# Substitutions in a nanobody against a bacterial acylphosphatase

The target was a bacterial acylphosphatase, a small enzyme that hydrolyses acyl phosphates. Its binding site combined a helical face with neighbouring β-strands and offered both nonpolar patches and charged side chains.

Target sequence: MTTWRWVVEGRVQGVGFRYFTTHAARSLGLRGWVRNRADGTVEIEVTGDASAVARLRLRVEMGPPGAHVSRIEEEALNRQPLDPLTGQPVGEGFGTIR

Starting nanobody sequence: QVQLQESGGGLVQAGGSLRLSCTVSGRTSSTYSLGWFRQAAGKGREFVAAMEWRSPFPYHTDSVKGRFTISKDSAKNTMYLQMNSLKPEDTAVYYCAHARSLAFLVAGEGIDNWGQGTQVTVSS

Every structure and outcome described here was computed, and no affinity was measured. Residues are numbered sequentially along each chain, without an antibody numbering scheme, and all substitutions were in the nanobody.

The starting design bound mainly through its CDR3 loop. Leu102, Ala103 and Val106 gathered around the target's Trp4, while Phe104 and Ala107 lay against the helix. Arg100 formed a salt bridge with target Glu61, and Ser101 and Glu109 hydrogen-bonded to target Glu74 and Ser51, respectively. Each mutant was made from the best design so far and compared with it.

## Asparagine in place of Phe104, serine in place of Ala107

Predicted affinity fell sharply, and the mutant could not be placed reliably on the target. Phe104 had rested on the target's Ala54, Arg57 and Leu58, and Ala107 on its Ala50. Both replacements were polar and probably suited this largely nonpolar surface poorly, although their separate effects were unknown.

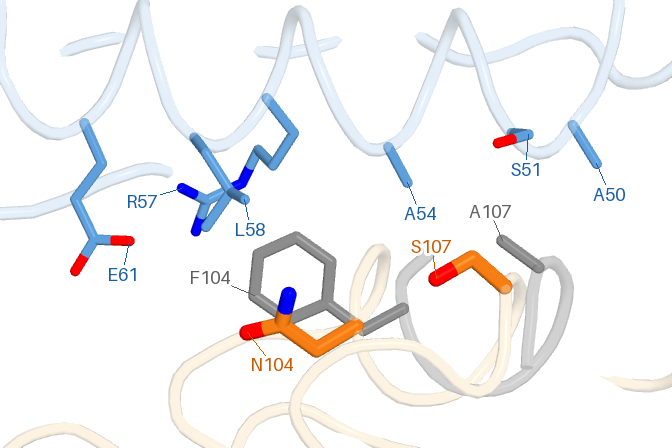
Asparagine 104 and serine 107 near target Ala50, Ala54, Arg57 and Leu58, with old side chains gray, new ones orange and target residues blue. The close-ups each come from a single predicted structure, whose polar contacts are dashed; the text follows the consensus of the predictions, so the two can differ.

## Valine in place of Leu102, leucine in place of Val106

The predicted effect of this swap was strongly negative, leaving no dependable model of the complex. Both original side chains had touched the target's Trp4. Because the swap preserved their hydrophobic character, the result suggested that shape mattered at one or both positions.

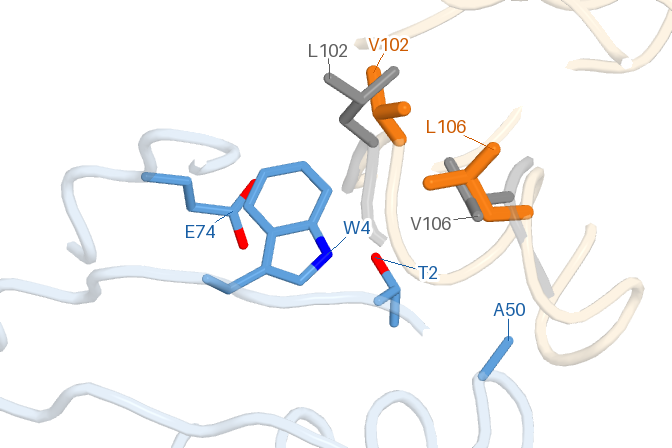
Valine 102 and leucine 106 near target Trp4 and Glu74.

## Isoleucine in place of Ser101

This substitution alone caused a large fall in predicted affinity, and the binding geometry became uncertain. Ser101 had hydrogen-bonded to the target's Glu74. Isoleucine has no hydroxyl to offer a carboxylate, and its bulk may also have crowded this polar spot.

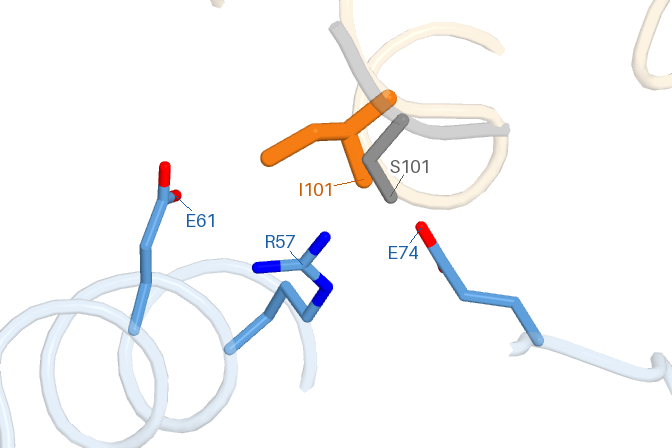
Isoleucine in place of Ser101, with target Arg57, Glu61 and Glu74.

## Tyrosine in place of Leu102, aspartate in place of Glu109

Predicted affinity dropped steeply, and no convincing complex emerged. Leu102 had met the target's Trp4 with its side chain and Glu74 with its backbone, while Glu109 had hydrogen-bonded to target Ser51. A rigid aromatic ring might have disturbed the former arrangement, or a shorter acid might have fallen short of Ser51.

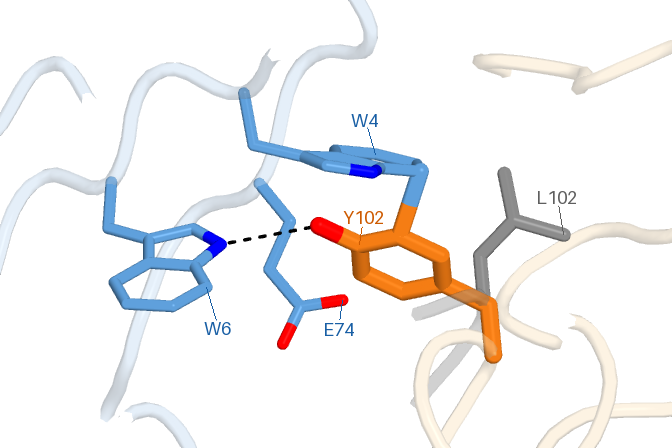
Tyrosine in place of Leu102, with target Trp4, Trp6 and Glu74.

## Phenylalanine in place of Pro56, tryptophan in place of Phe104

Together these had a large negative predicted effect, with no trustworthy bound arrangement. Pro56, in CDR2, had made no lasting contact, whereas Phe104 had fitted against the target's Ala54, Arg57 and Leu58. Tryptophan may have been the wrong shape there, but removing a proline could also have altered CDR2.

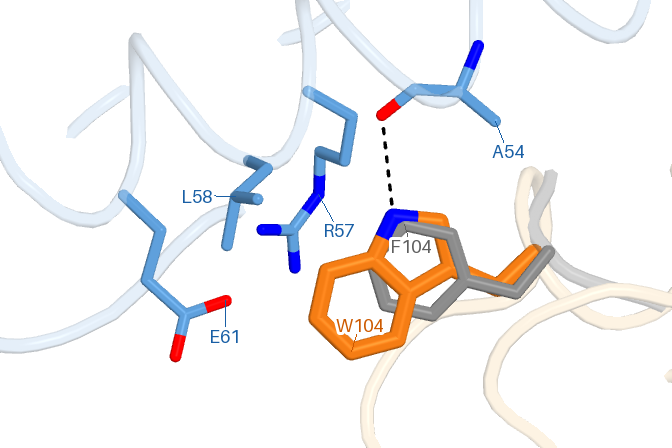
Tryptophan in place of Phe104, with target Ala54, Arg57, Leu58 and Glu61.

## Methionine in place of Ala103

With methionine here, predicted affinity fell far and the nanobody's position was unresolved. Ala103 had sat against the target's Trp4, with its backbone hydrogen-bonded to target Glu74. So close an approach probably left little room for a longer side chain.

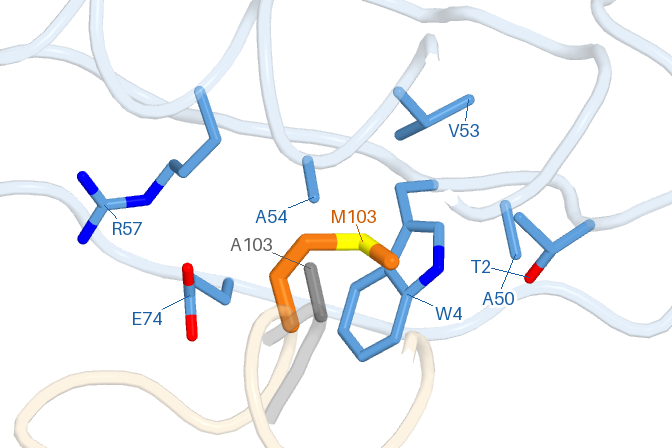
Methionine in place of Ala103, among target residues including Trp4, Val53, Ala54 and Glu74.

## Valine in place of Ala107

The predicted effect was severely negative, and the complex could not be modelled with confidence. Ala107 had lain against the target's Ala50. Valine branches at its β-carbon, next to the backbone, which may have hindered this close contact or strained the loop.

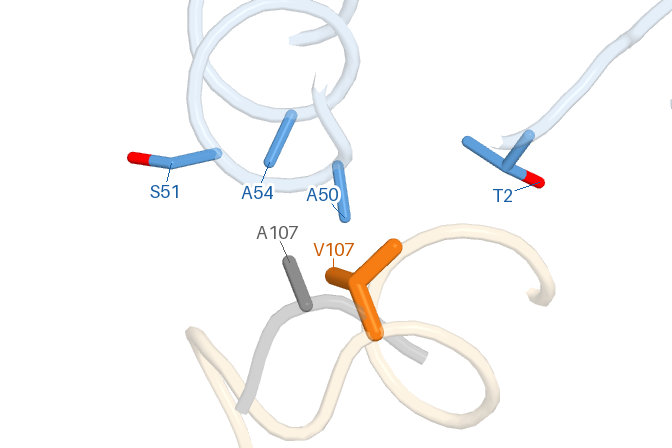
Valine in place of Ala107, with target Thr2, Ala50, Ser51 and Ala54.

## Aspartate in place of Pro56, methionine in place of Tyr59

Predicted affinity was essentially unchanged. Neither original CDR2 residue had held a persistent contact, and Asp56 made none either. Met59 reached the target's Trp4 and Ala76, but this added contact brought the pair no net benefit. The starting nanobody remained the best design so far.

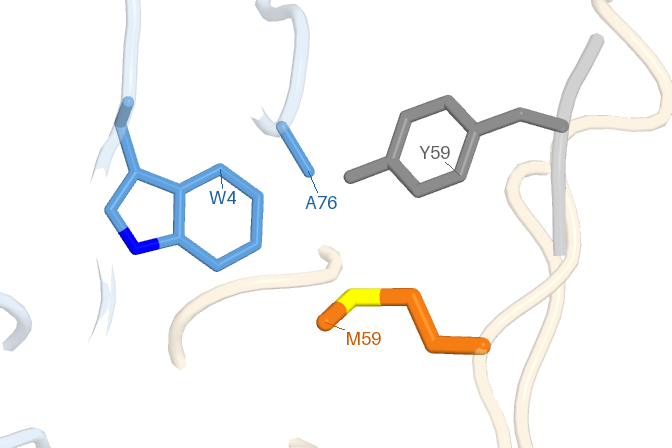
Methionine in place of Tyr59 near target Trp4 and Ala76, with the old binder laid onto the new pose.

## Serine in place of Val106

A large fall in predicted affinity followed, and no binding mode was well supported. Val106 had helped cover the target's Trp4. Serine is smaller and polar, so it probably could not replace valine's nonpolar contact with the indole ring.

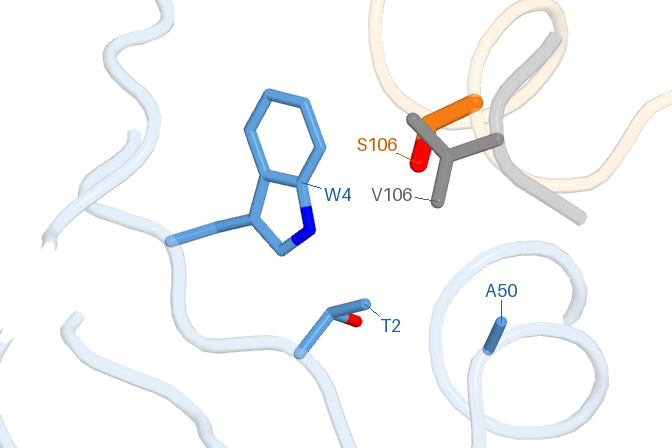
Serine in place of Val106, with target Thr2, Trp4 and Ala50.

## Aspartate in place of Ser101, asparagine in place of Leu102

This pair was strongly negative in its predicted effect and gave no reliable structure for the complex. Aspartate put a negative charge where Ser101 had bonded to the target's acidic Glu74. Asparagine put an amide where Leu102 had covered target Trp4. Either mismatch could have been responsible.

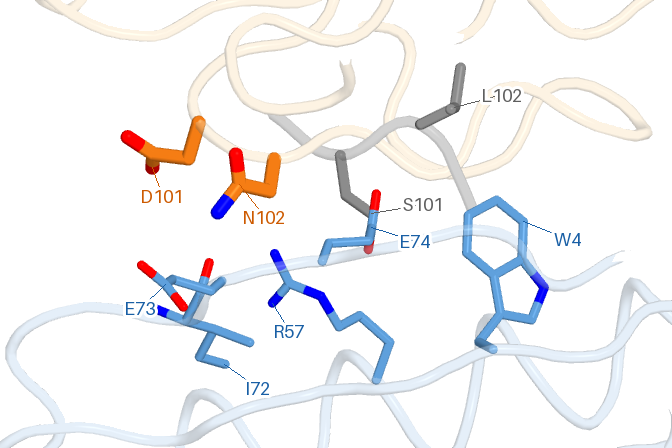
Aspartate 101 and asparagine 102 near target Trp4, Arg57 and Glu74, with the mutant laid onto the earlier design's pose.

## Leucine in place of Glu52

Predicted affinity rose. The nanobody's Glu52, in CDR2, had lain close to the target's Glu74, bringing like charges together. Leu52 only grazed that residue, so the gain probably came from relieving repulsion more than from new packing. Ser101 also acquired a hydrogen bond to target Arg57. This mutant became the best design so far, and Leu52 was carried forward.

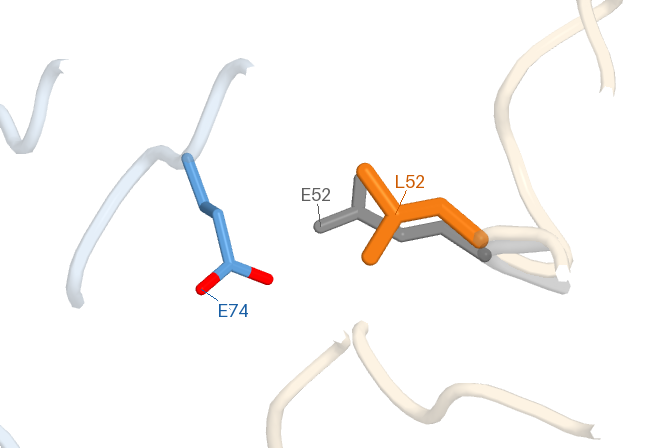
Leucine in place of Glu52, with target Glu74.

## Isoleucine in place of Ala107, aspartate in place of Glu109

Predicted affinity fell heavily, and the docking was uncertain. The original residues had met the target's Ala50 and Ser51. Isoleucine is β-branched, like the valine tried earlier at 107, and aspartate again shortened the hydrogen-bonding side chain at 109. The loss could not be assigned to either alone.

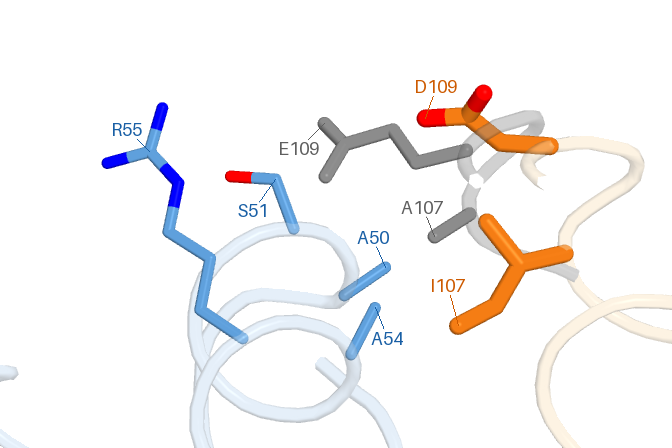
Isoleucine 107 and aspartate 109 near target Ala50, Ser51, Ala54 and Arg55.

## Aspartate in place of Ser101, serine in place of Leu102

The predicted effect was again large and negative, without a credible bound model. Ser101 had by now been bridging the target's Arg57 and Glu74. A hydroxyl can both accept and donate hydrogen bonds, whereas aspartate would be expected to suit the arginine but repel the glutamate. Serine at 102 also removed leucine's nonpolar surface from beside target Trp4.

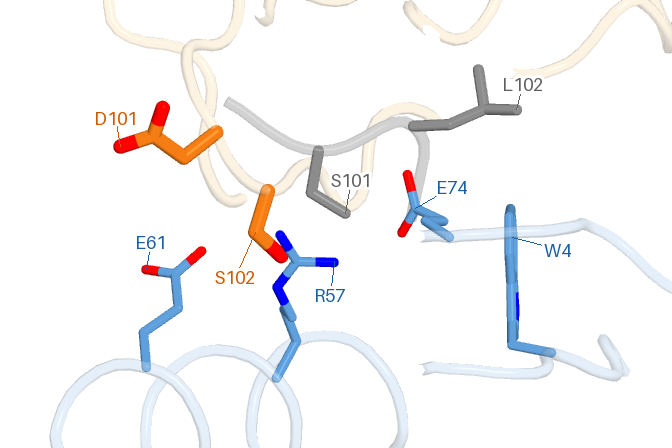
Aspartate 101 and serine 102 near target Trp4, Arg57 and Glu74, with the mutant laid onto the earlier design's pose.

## Aspartate in place of Thr31, asparagine in place of Gly110

The predicted effect was positive. Thr31, in CDR1, had only brushed the target's Arg71, but Asp31 lay against it and formed a salt bridge. Gly110 had made no stable contact, whereas Asn110 reached target Leu58. Either could have contributed to the gain. Both were carried forward with Leu52 in the new best design so far.

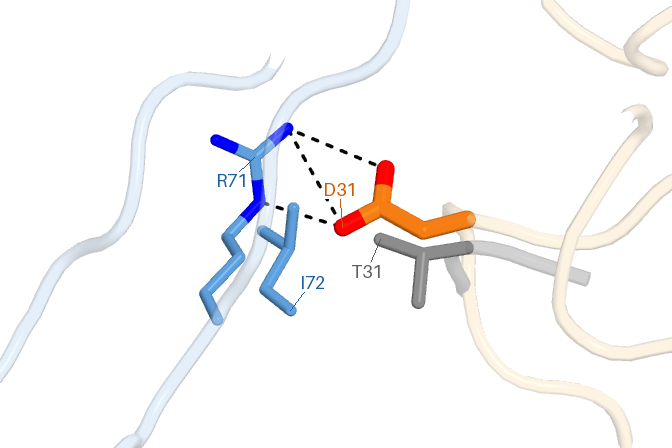
Aspartate in place of Thr31, with target Arg71 and Ile72.

## Histidine in place of Tyr59

Predicted affinity held about level. Tyr59 had been skimming the target's Met1 and Thr2, and His59 made no sustained contact. Together with the methionine result, this suggested that position 59 contributed little. The best design so far kept its tyrosine.

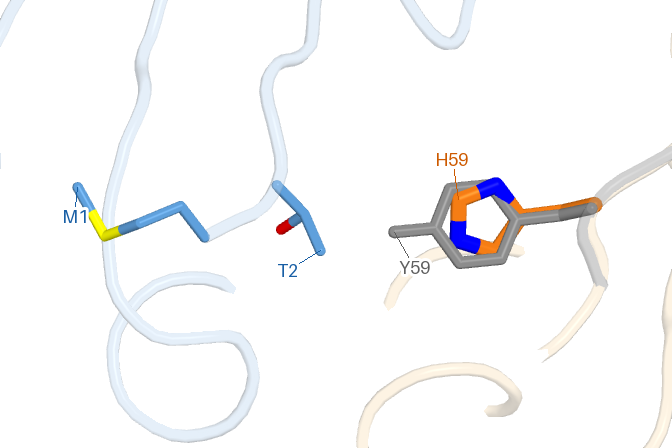
Histidine in place of Tyr59, with target Met1 and Thr2.

## Leucine in place of Ala107, isoleucine in place of Glu109

Predicted affinity fell, though less steeply than with the other substitutions at 107. Leu107 kept the contact with target Ala50 and added Thr2. Ile109 lay against target Ala50 and Ala54, giving up the hydrogen bond to Ser51.

Elsewhere, the nanobody's Leu102 gained packing against target Glu74, and the Ala103 backbone recovered its bond to that residue. However, Phe104 lost a contact with target Glu61, and Asn110 left target Leu58. The losses apparently outweighed the gains, and the pair was not kept. Leucine's accommodation hinted that β-branching was more troublesome at 107 than size alone.

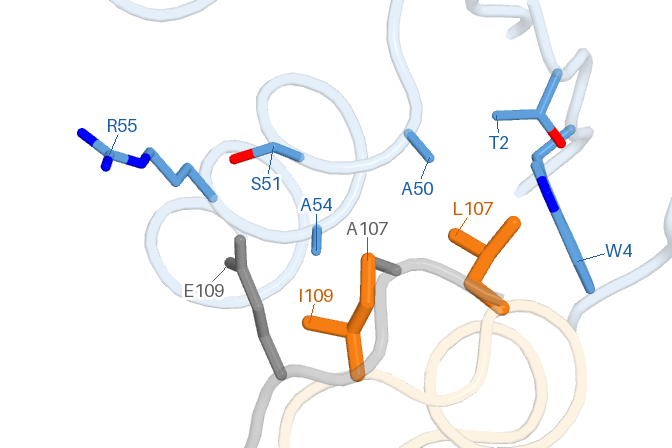
Leucine 107 and isoleucine 109 near target Thr2, Ala50, Ser51 and Ala54.

## Glutamate in place of Ser101, tryptophan in place of Val106

These produced a steep fall in predicted affinity and no clearly defined complex. Glutamate replaced the hydroxyl between the target's Arg57 and Glu74 with a longer, acidic group. Tryptophan introduced a large ring where compact Val106 had met target Trp4. Repulsion, crowding or both were plausible causes.

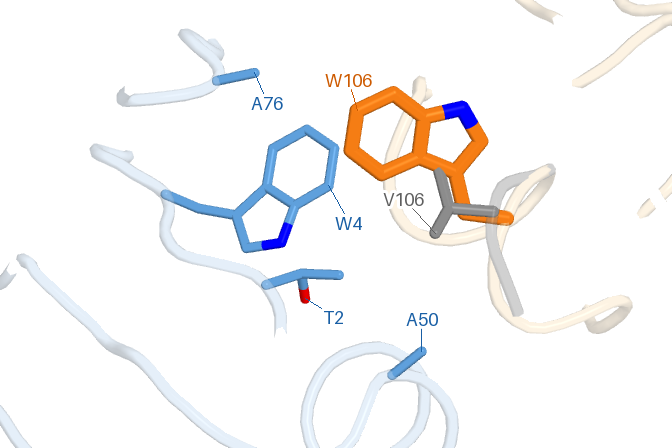
Tryptophan in place of Val106 near target Thr2, Trp4, Ala50 and Ala76, with the mutant laid onto the earlier design's pose.

## Methionine in place of Ser101

The predicted effect was strongly negative, and the nanobody's placement was left in doubt. Methionine could not reproduce serine's hydrogen bonds to the target's Arg57 and Glu74. Since flexible methionine and branched isoleucine each lowered predicted affinity on their own, the site appeared to favor serine's small size, its hydroxyl or both.

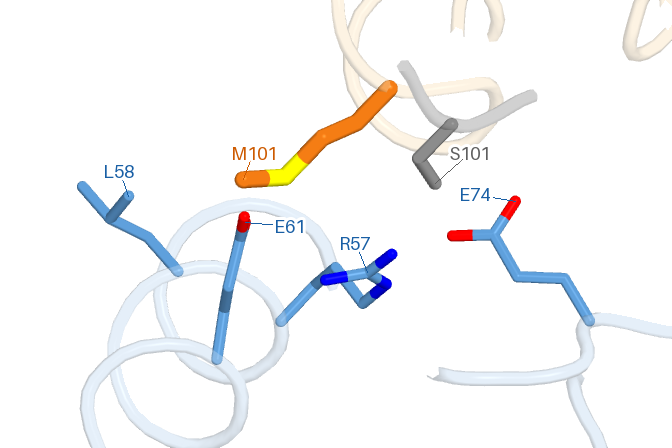
Methionine in place of Ser101, with target Arg57, Leu58, Glu61 and Glu74.

## The resulting design

The best design overall carried aspartate in place of Thr31, leucine in place of Glu52 and asparagine in place of Gly110. Its predicted affinity was far above that of the starting nanobody, and its interface was modelled with confidence.

Final nanobody sequence: QVQLQESGGGLVQAGGSLRLSCTVSGRTSSDYSLGWFRQAAGKGREFVAAMLWRSPFPYHTDSVKGRFTISKDSAKNTMYLQMNSLKPEDTAVYYCAHARSLAFLVAGENIDNWGQGTQVTVSS

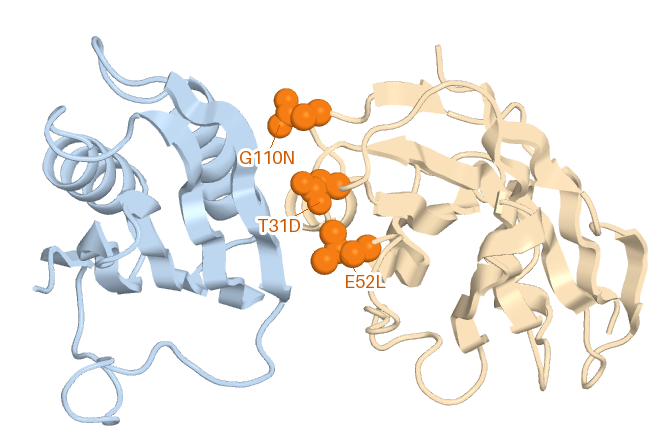
The whole final complex, with the target pale blue, the nanobody pale orange and the side chains that differ from the start as orange spheres.

## What this target wants from a binder

The predictions favored preserving the CDR3 core. Around the target's Trp4, this meant closely fitted nonpolar side chains: Leu102, a small Ala103 and Val106, with the backbone of 102 bonded to target Glu74. Along the helix, it meant Phe104 against target Ala54, Arg57, Leu58 and Glu61, and Ala107 against target Ala50. The evidence for Leu102 and Phe104 was less direct, because they were changed only in pairs.

Among the polar contacts, the predictions favored the small hydroxyl of Ser101 between target Arg57 and Glu74. Glu109 at target Ser51 was also retained, although never tested alone, and the salt bridge from Arg100 to target Glu61 was left untested.

The predicted gains came from around this core: an uncharged residue at 52, and the combination of an acid at 31 facing target Arg71 with asparagine at 110 beside target Leu58. The predictions argued against negative charge near target Glu74, bulky nonpolar residues at 101, a long side chain at 103, a small polar one at 106 and β-branching at 107.